Single-residue changes in a nanobody designed against a DinB-like protein

The target was a DinB-like domain-containing protein from the FCB group.

Target sequence: MDDPRLREILNLLDPSAGKRLWYGGSTVIGCLRGVTPEQAAWRPAPKRHSIWELTLHLAYWKYAVRRHLEALPQGTFPRSPANWPAVPRPADARLWKADRALLRAEHFGLVKAVRAFDPLRLDEGVLGSGNYLFVDLLFGAVSHDLYHVGQIQVLKRLQQTRRGRAK

Starting nanobody, numbered sequentially along the chain: QVQLAETGGGLVQPGGARTLSCAASESIYSFIMLGWYRQAPGKPRELVAEIEIDGTTEYGDSLKGRFTISRDNAANTVNLQMNNLAPEDTALYYCNAFRYLNHEAYDYWGQGTQVTVSS

Predicted starting complex, target first:
Amino acid sequence: MDDPRLREILNLLDPSAGKRLWYGGSTVIGCLRGVTPEQAAWRPAPKRHSIWELTLHLAYWKYAVRRHLEALPQGTFPRSPANWPAVPRPADARLWKADRALLRAEHFGLVKAVRAFDPLRLDEGVLGSGNYLFVDLLFGAVSHDLYHVGQIQVLKRLQQTRRGRAK
Amino acid sequence: QVQLAETGGGLVQPGGARTLSCAASESIYSFIMLGWYRQAPGKPRELVAEIEIDGTTEYGDSLKGRFTISRDNAANTVNLQMNNLAPEDTALYYCNAFRYLNHEAYDYWGQGTQVTVSS
Repeated sequence: MDDPRLREILNLLDPSAGKRLWYGGSTVIGCLRGVTPEQAAWRPAPKRHSIWELTLHLAYWKYAVRRHLEALPQGTFPRSPANWPAVPRPADARLWKADRALLRAEHFGLVKAVRAFDPLRLDEGVLGSGNYLFVDLLFGAVSHDLYHVGQIQVLKRLQQTRRGRAK
Repeated sequence: QVQLAETGGGLVQPGGARTLSCAASESIYSFIMLGWYRQAPGKPRELVAEIEIDGTTEYGDSLKGRFTISRDNAANTVNLQMNNLAPEDTALYYCNAFRYLNHEAYDYWGQGTQVTVSS
């Protein structure tokens, strides 16, 4: 069944290969290209999140949304704590590769769940999420990606300026 | 304890082919990464091929196109197809499985299977 709300949600979550987003922005996966483990671990200030922390935060919420769509229990995400999982210290290339793999797995798992979702249920309430409808949850997931991709891009630029690469 | 068992090694003539197989004692989907490494005498262990849980693959330099990593769900194995083998491919080939859960990271290794390419 074709529903324009699901179609547009999927266009934003999983744009086709070679298809440009209307606004020209990076995808959640694409924004991490070329980020080293040291760049990922860097915090701009003591209480500000790093790219690595944002990566795990994104993976966690993709997991959480997917579990709601599948009507499955929460609480089995493989990193802890919930919401803002801890990152390895010190930075490690193999662990960074593994956490990027986790984000990709959860991202494409969410895309698959959205493709399978019954559009007649979009206006139904989501059990255990207060007053949100499934349509709210899905547009929220899209917005969440864009919000944090913006943060990641700023953090990448701050490290280039801080290290003096482009001067 | 995770157990990894490699099969498929042996003596191969130049230009030949081999498929290595690694059977795991747990579901292969319980590991974030699975792979094959090799070590020739007097040389460091090097990556041959790796497959991530989402299906993304990576290959050692110059091996892509000749070597192909895959998973077999029915057999619960990770397999390495090696084509056009040459004497420089002679090595002990190790299966690797990487688990990363709740800040704990473990590499599990098989005992290795020897591939010898003779002239």

All structures and effects on binding came from a model's predictions of the interface, and none was measured.

The first mutant, I53V in CDR2, was predicted to bind far worse than the starting nanobody. I53 had only grazed A101 and A105 on a target helix, yet with valine, one methylene group smaller, the nanobody could not be placed reliably. Such marginal contacts did not explain so large a loss.

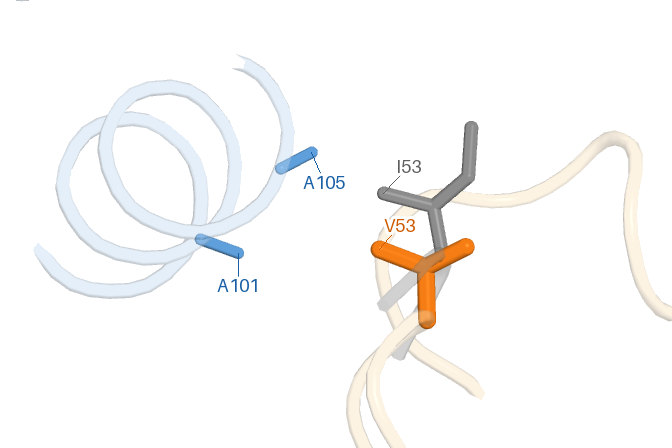
Close-up of I53V with target A101 and A105, showing the old side chain in gray, the new one in orange and the target residues in blue. These views use one predicted model apiece and draw its polar contacts as dashes; some don't hold up in repeat predictions, and the text doesn't count them.

Predicted affinity also fell sharply with I32Y in CDR1. In the parent sequence, I32 rested against a nonpolar patch formed by target A98, A101 and L102, whereas the mutant had no well-defined binding mode. Alanines let a partner approach a helix closely, and there may have been too little room for a long aromatic side chain with a polar tip.

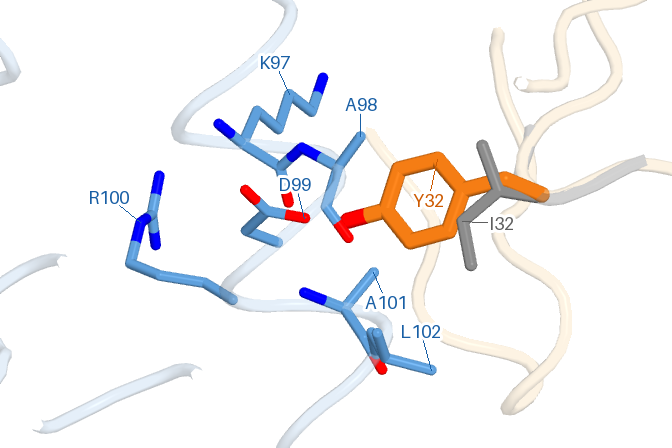
I32Y overlaid on the parent pose, with target residues including A98, A101 and L102.

D107E, in CDR3, produced a large rise in predicted affinity and was adopted into the parent sequence. Both acids formed a salt bridge with target R94, but contacts shifted elsewhere. Nanobody Y100 gained packing against target P78 and a hydrogen bond to the backbone of A98, and nanobody M33 exchanged target R94 for A98. In CDR2, E52 lost its salt bridge to target K97, and D54 its contact with target A105. The longer glutamate may have held the arginine while allowing the rest of the nanobody to settle more favorably.

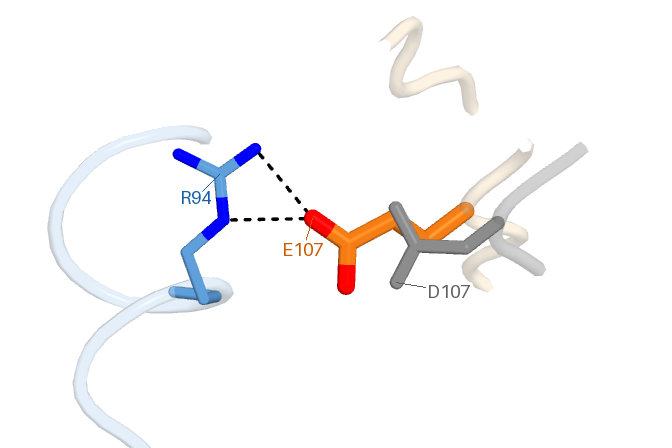
D107E shown with target R94.

The CDR3 mutant E104K was predicted to bind much worse than the new parent sequence, and no dependable complex emerged. Nanobody E104 had made no persistent contact with the target, so no lost interaction accounted for the result. One possibility was that reversing its charge weakened long-range attraction to a site rich in arginine and lysine.

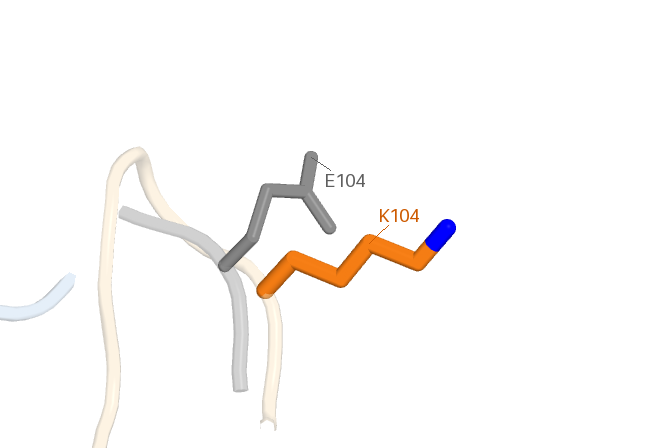
E104K overlaid on the parent pose, with no target residue near enough to be drawn.

Shortening a CDR2 acid with E52D lowered predicted affinity steeply. E52 had lain against target A101 and formed a salt bridge with target R104, while the mutant's position on the target was uncertain. Because aspartate retained the charge, the result suggested that glutamate's extra methylene was needed to cover the alanine and reach the arginine.

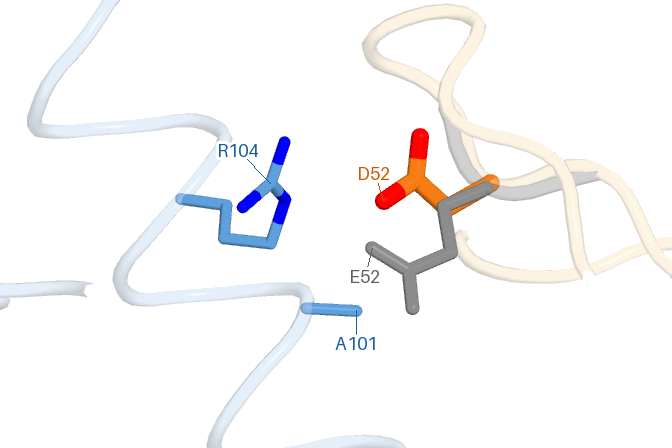
E52D superimposed on the parent pose, with target A101 and R104.

With Y100A in CDR3, predicted affinity dropped far below that of the parent sequence. The tyrosine had spanned P78 and R79 in a target loop and A98 and L102 on the helix, while hydrogen bonding to the D99 side chain and the backbone of A98 and D99. The alanine mutant gave no reliable binding mode, probably because a methyl group could not fill the space between loop and helix.

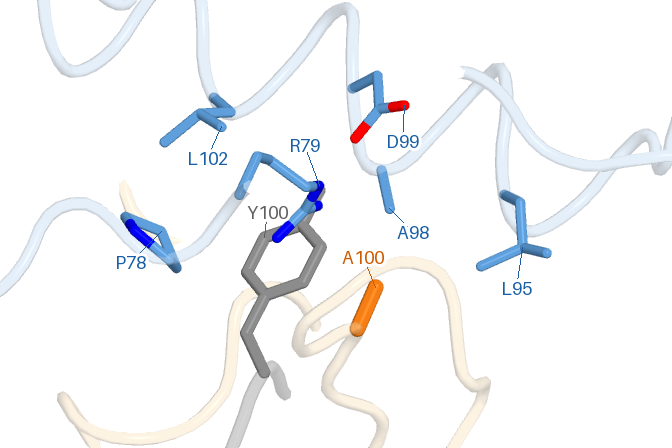
Y100A shown with target P78, R79, L95, A98, D99 and L102.

The CDR1 change M33I caused a large fall in predicted affinity. M33 had packed against target K97 and A98, and with isoleucine the model found no convincing placement. Since both residues were nonpolar, shape was the likelier cause: isoleucine branches at the beta carbon, next to the backbone, and may have crowded a space that the flexible methionine fitted.

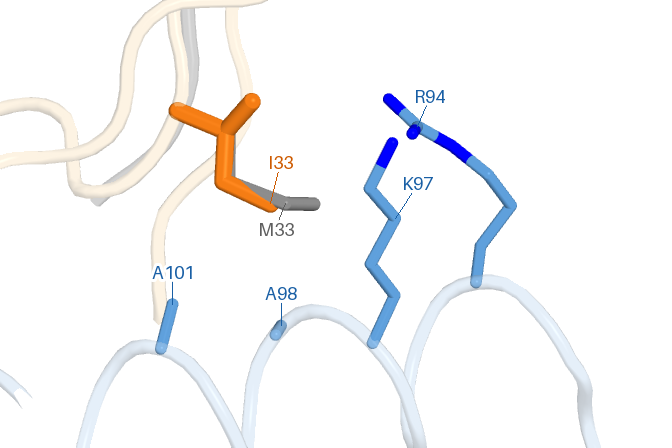
M33I overlaid on the parent pose, with target R94, K97, A98 and A101.

At the same position, M33L raised predicted affinity, and the parent sequence became M33L/D107E. Leucine kept the contacts with target K97 and A98 and added A101. In CDR2, I53 now packed against target A105 and D54 against target F108, although nanobody Y100 lost its contact with target L102 and its hydrogen bonds to the backbone of A98 and D99. The contrast with its isomer isoleucine suggested that this position suited a nonpolar side chain that was slim near the backbone and branched farther out.

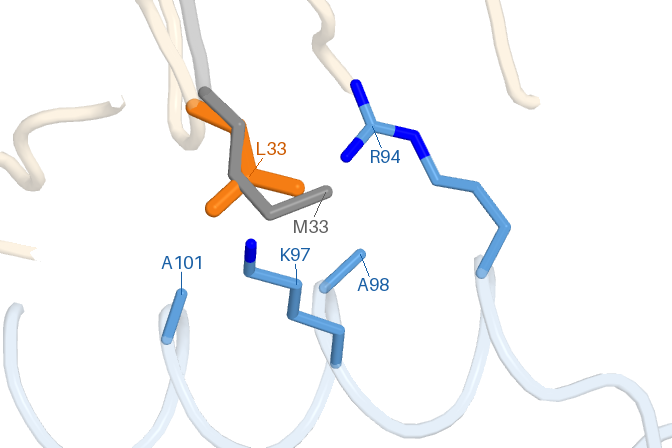
M33L shown with target R94, K97, A98 and A101.

E50R, a charge reversal in CDR2, was predicted to bind far worse. E50 had formed salt bridges with target R94 and K97, and the mutant lacked a well-defined position on the target. Arginine could not replace those interactions and would have brought a positive charge up to the same basic residues, making repulsion a likely contributor.

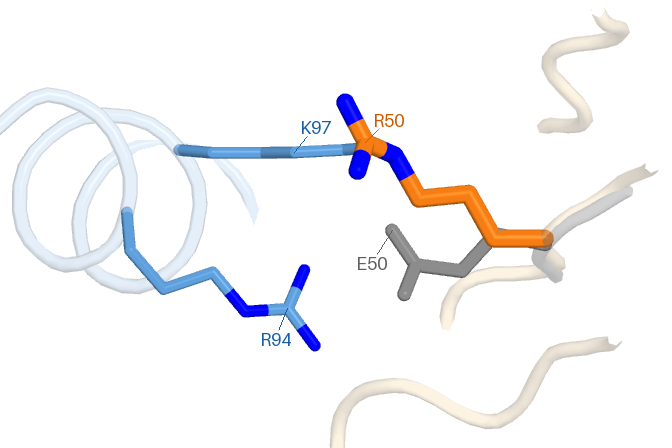
E50R superimposed on the parent pose, with target R94 and K97.

A steep fall in predicted affinity followed N96E in CDR3. The neutral asparagine had hydrogen bonded to target R94. Glutamate could in principle have made a salt bridge there, but no trustworthy complex was obtained. That arginine was already paired with nanobody E50 and E107, so a longer, charged residue may have crowded the site or repelled the neighboring acids.

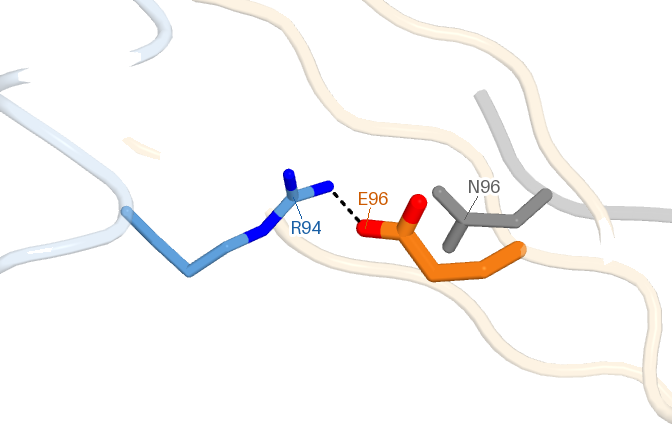
N96E shown with target R94.

The I32S mutant in CDR1 was predicted to bind much worse than the parent sequence. A small polar side chain replaced the isoleucine that had covered target A98, A101 and L102, and the binding mode became uncertain. Together with I32Y, this pointed to a need for a medium-sized nonpolar residue, with serine offering too little surface and tyrosine too much bulk.

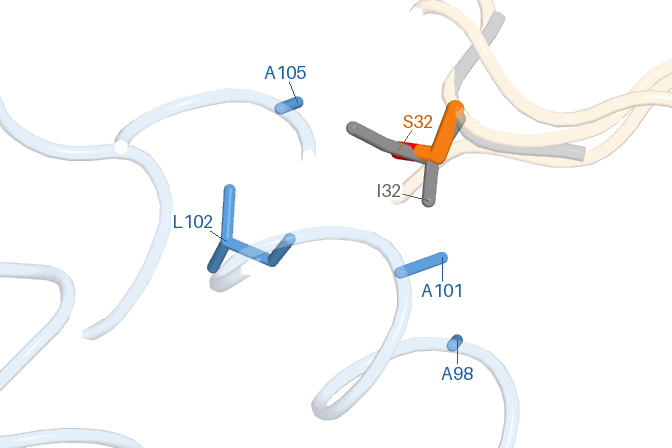
I32S overlaid on the parent pose, with target A98, A101, L102 and A105.

Y100I in CDR3 greatly reduced predicted affinity. Isoleucine still touched target P78 and R79, but lost the tyrosine's packing against A98 and its hydrogen bond to D99. Nanobody H103 gained a contact with target R79, while I53 and D54 in CDR2 lost theirs with target A105 and F108, respectively. The shorter aliphatic side chain apparently engaged the target loop without reaching across to the helix.

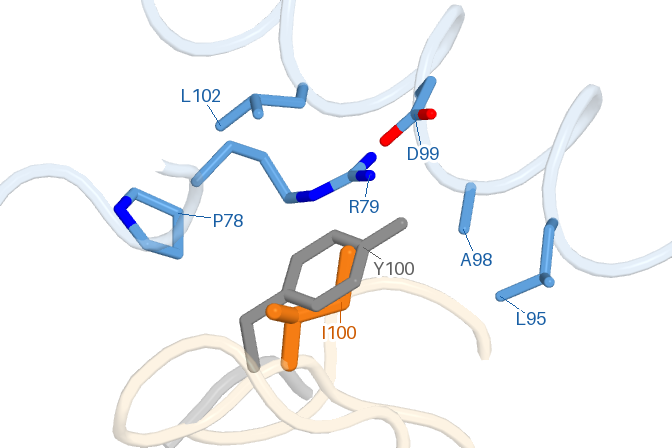
Y100I shown with target P78, R79, L95, A98, D99 and L102.

Predicted affinity fell by a wide margin with E52W in CDR2. E52 had contacted target A101 and paired with target R104, and the tryptophan mutant could not be positioned with confidence. The indole could not form the salt bridge and was probably too large to lie against the helix in the same way. Taken with E52D, the result implied that both charge and length mattered here.

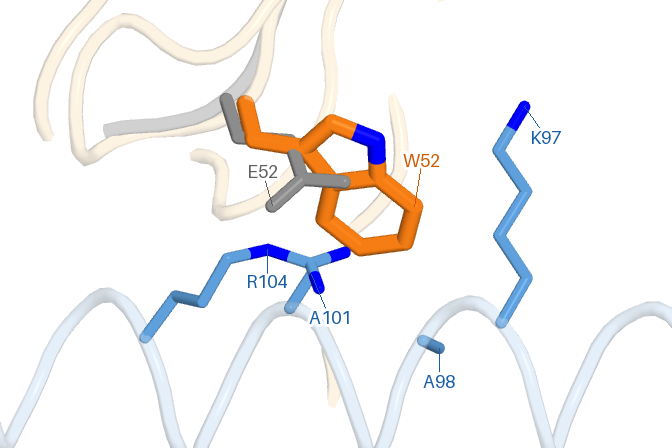
E52W superimposed on the parent pose, with target K97, A98, A101 and R104.

Y100F left predicted affinity essentially unchanged, and the parent sequence kept its CDR3 tyrosine. Phenylalanine preserved the packing against target P78, R79 and A98 and added L95, but had no hydroxyl to bond with D99. Set beside the alanine and isoleucine mutants, this suggested that the aromatic ring supplied most of the position's contribution, and that the hydrogen bond was dispensable or offset by the added packing.

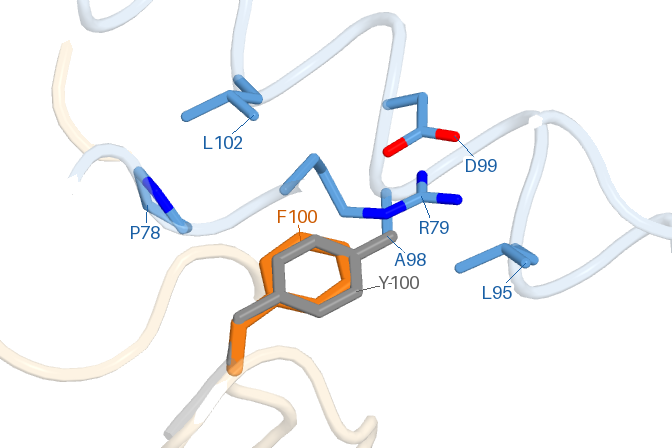
Y100F shown with target P78, R79, L95, A98, D99 and L102.

The CDR2 mutant D54S was predicted to bind better, and the change was carried forward. In the parent sequence, D54 had lain against target R104 and F108, no longer forming the salt bridge to R104 seen in the starting nanobody. Serine instead contacted target A105, taking over from nanobody I53, and nanobody Y100 regained its hydrogen bonds to the backbone of target A98 and D99. A small neutral residue may have fitted the helix more closely while avoiding the cost of partly burying an unpaired charge.

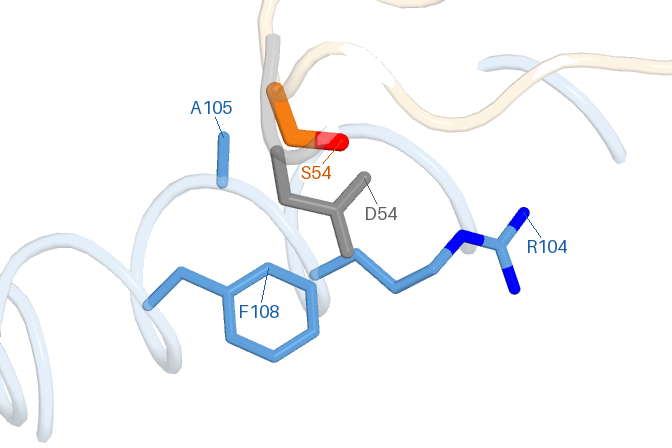
D54S shown with target R104, A105 and F108.

The best design overall was M33L/D54S/D107E, which had a confidently modelled interface and was predicted to bind far better than the starting nanobody.

Final sequence: QVQLAETGGGLVQPGGARTLSCAASESIYSFILLGWYRQAPGKPRELVAEIEISGTTEYGDSLKGRFTISRDNAANTVNLQMNNLAPEDTALYYCNAFRYLNHEAYEYWGQGTQVTVSS

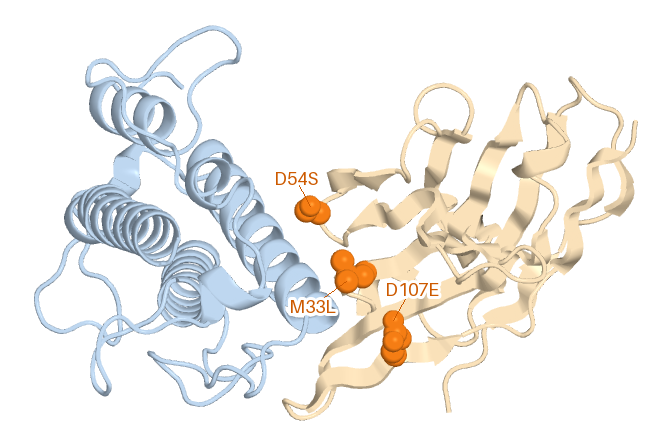
The whole final complex, with the target in pale blue, the nanobody in pale orange and the side chains changed by M33L/D54S/D107E as orange spheres.

Taken together, the predictions favored a binder that paired the basic residues of the target helix with acids of sufficient reach. In the final design, target R94 formed salt bridges with nanobody E50 and E107 and hydrogen bonds with Y37 and N96. Target K97 paired with nanobody E50 and E58, and target R104 with nanobody E52. Glutamate was preferred to aspartate at both 52 and 107. The nonpolar face of the helix called for closely fitted side chains on the binder: isoleucine at 32, leucine at 33 and a small neutral serine at 54. An aromatic ring at 100, either tyrosine or phenylalanine, linked that face to the target loop at P78 and R79. Nanobody F98 and T56 added further packing, although, like Y37 and E58, they were never varied.

The predictions disfavored positive charge at binder positions 50 and 104, an additional acid at 96, beta branching at 33, a bulky ring at 32 or 52, a small polar residue at 32, and loss of the ring at 100. Even the conservative changes I53V and E52D sharply lowered predicted affinity, suggesting that this target required the appropriate side-chain length and shape as well as complementary charge.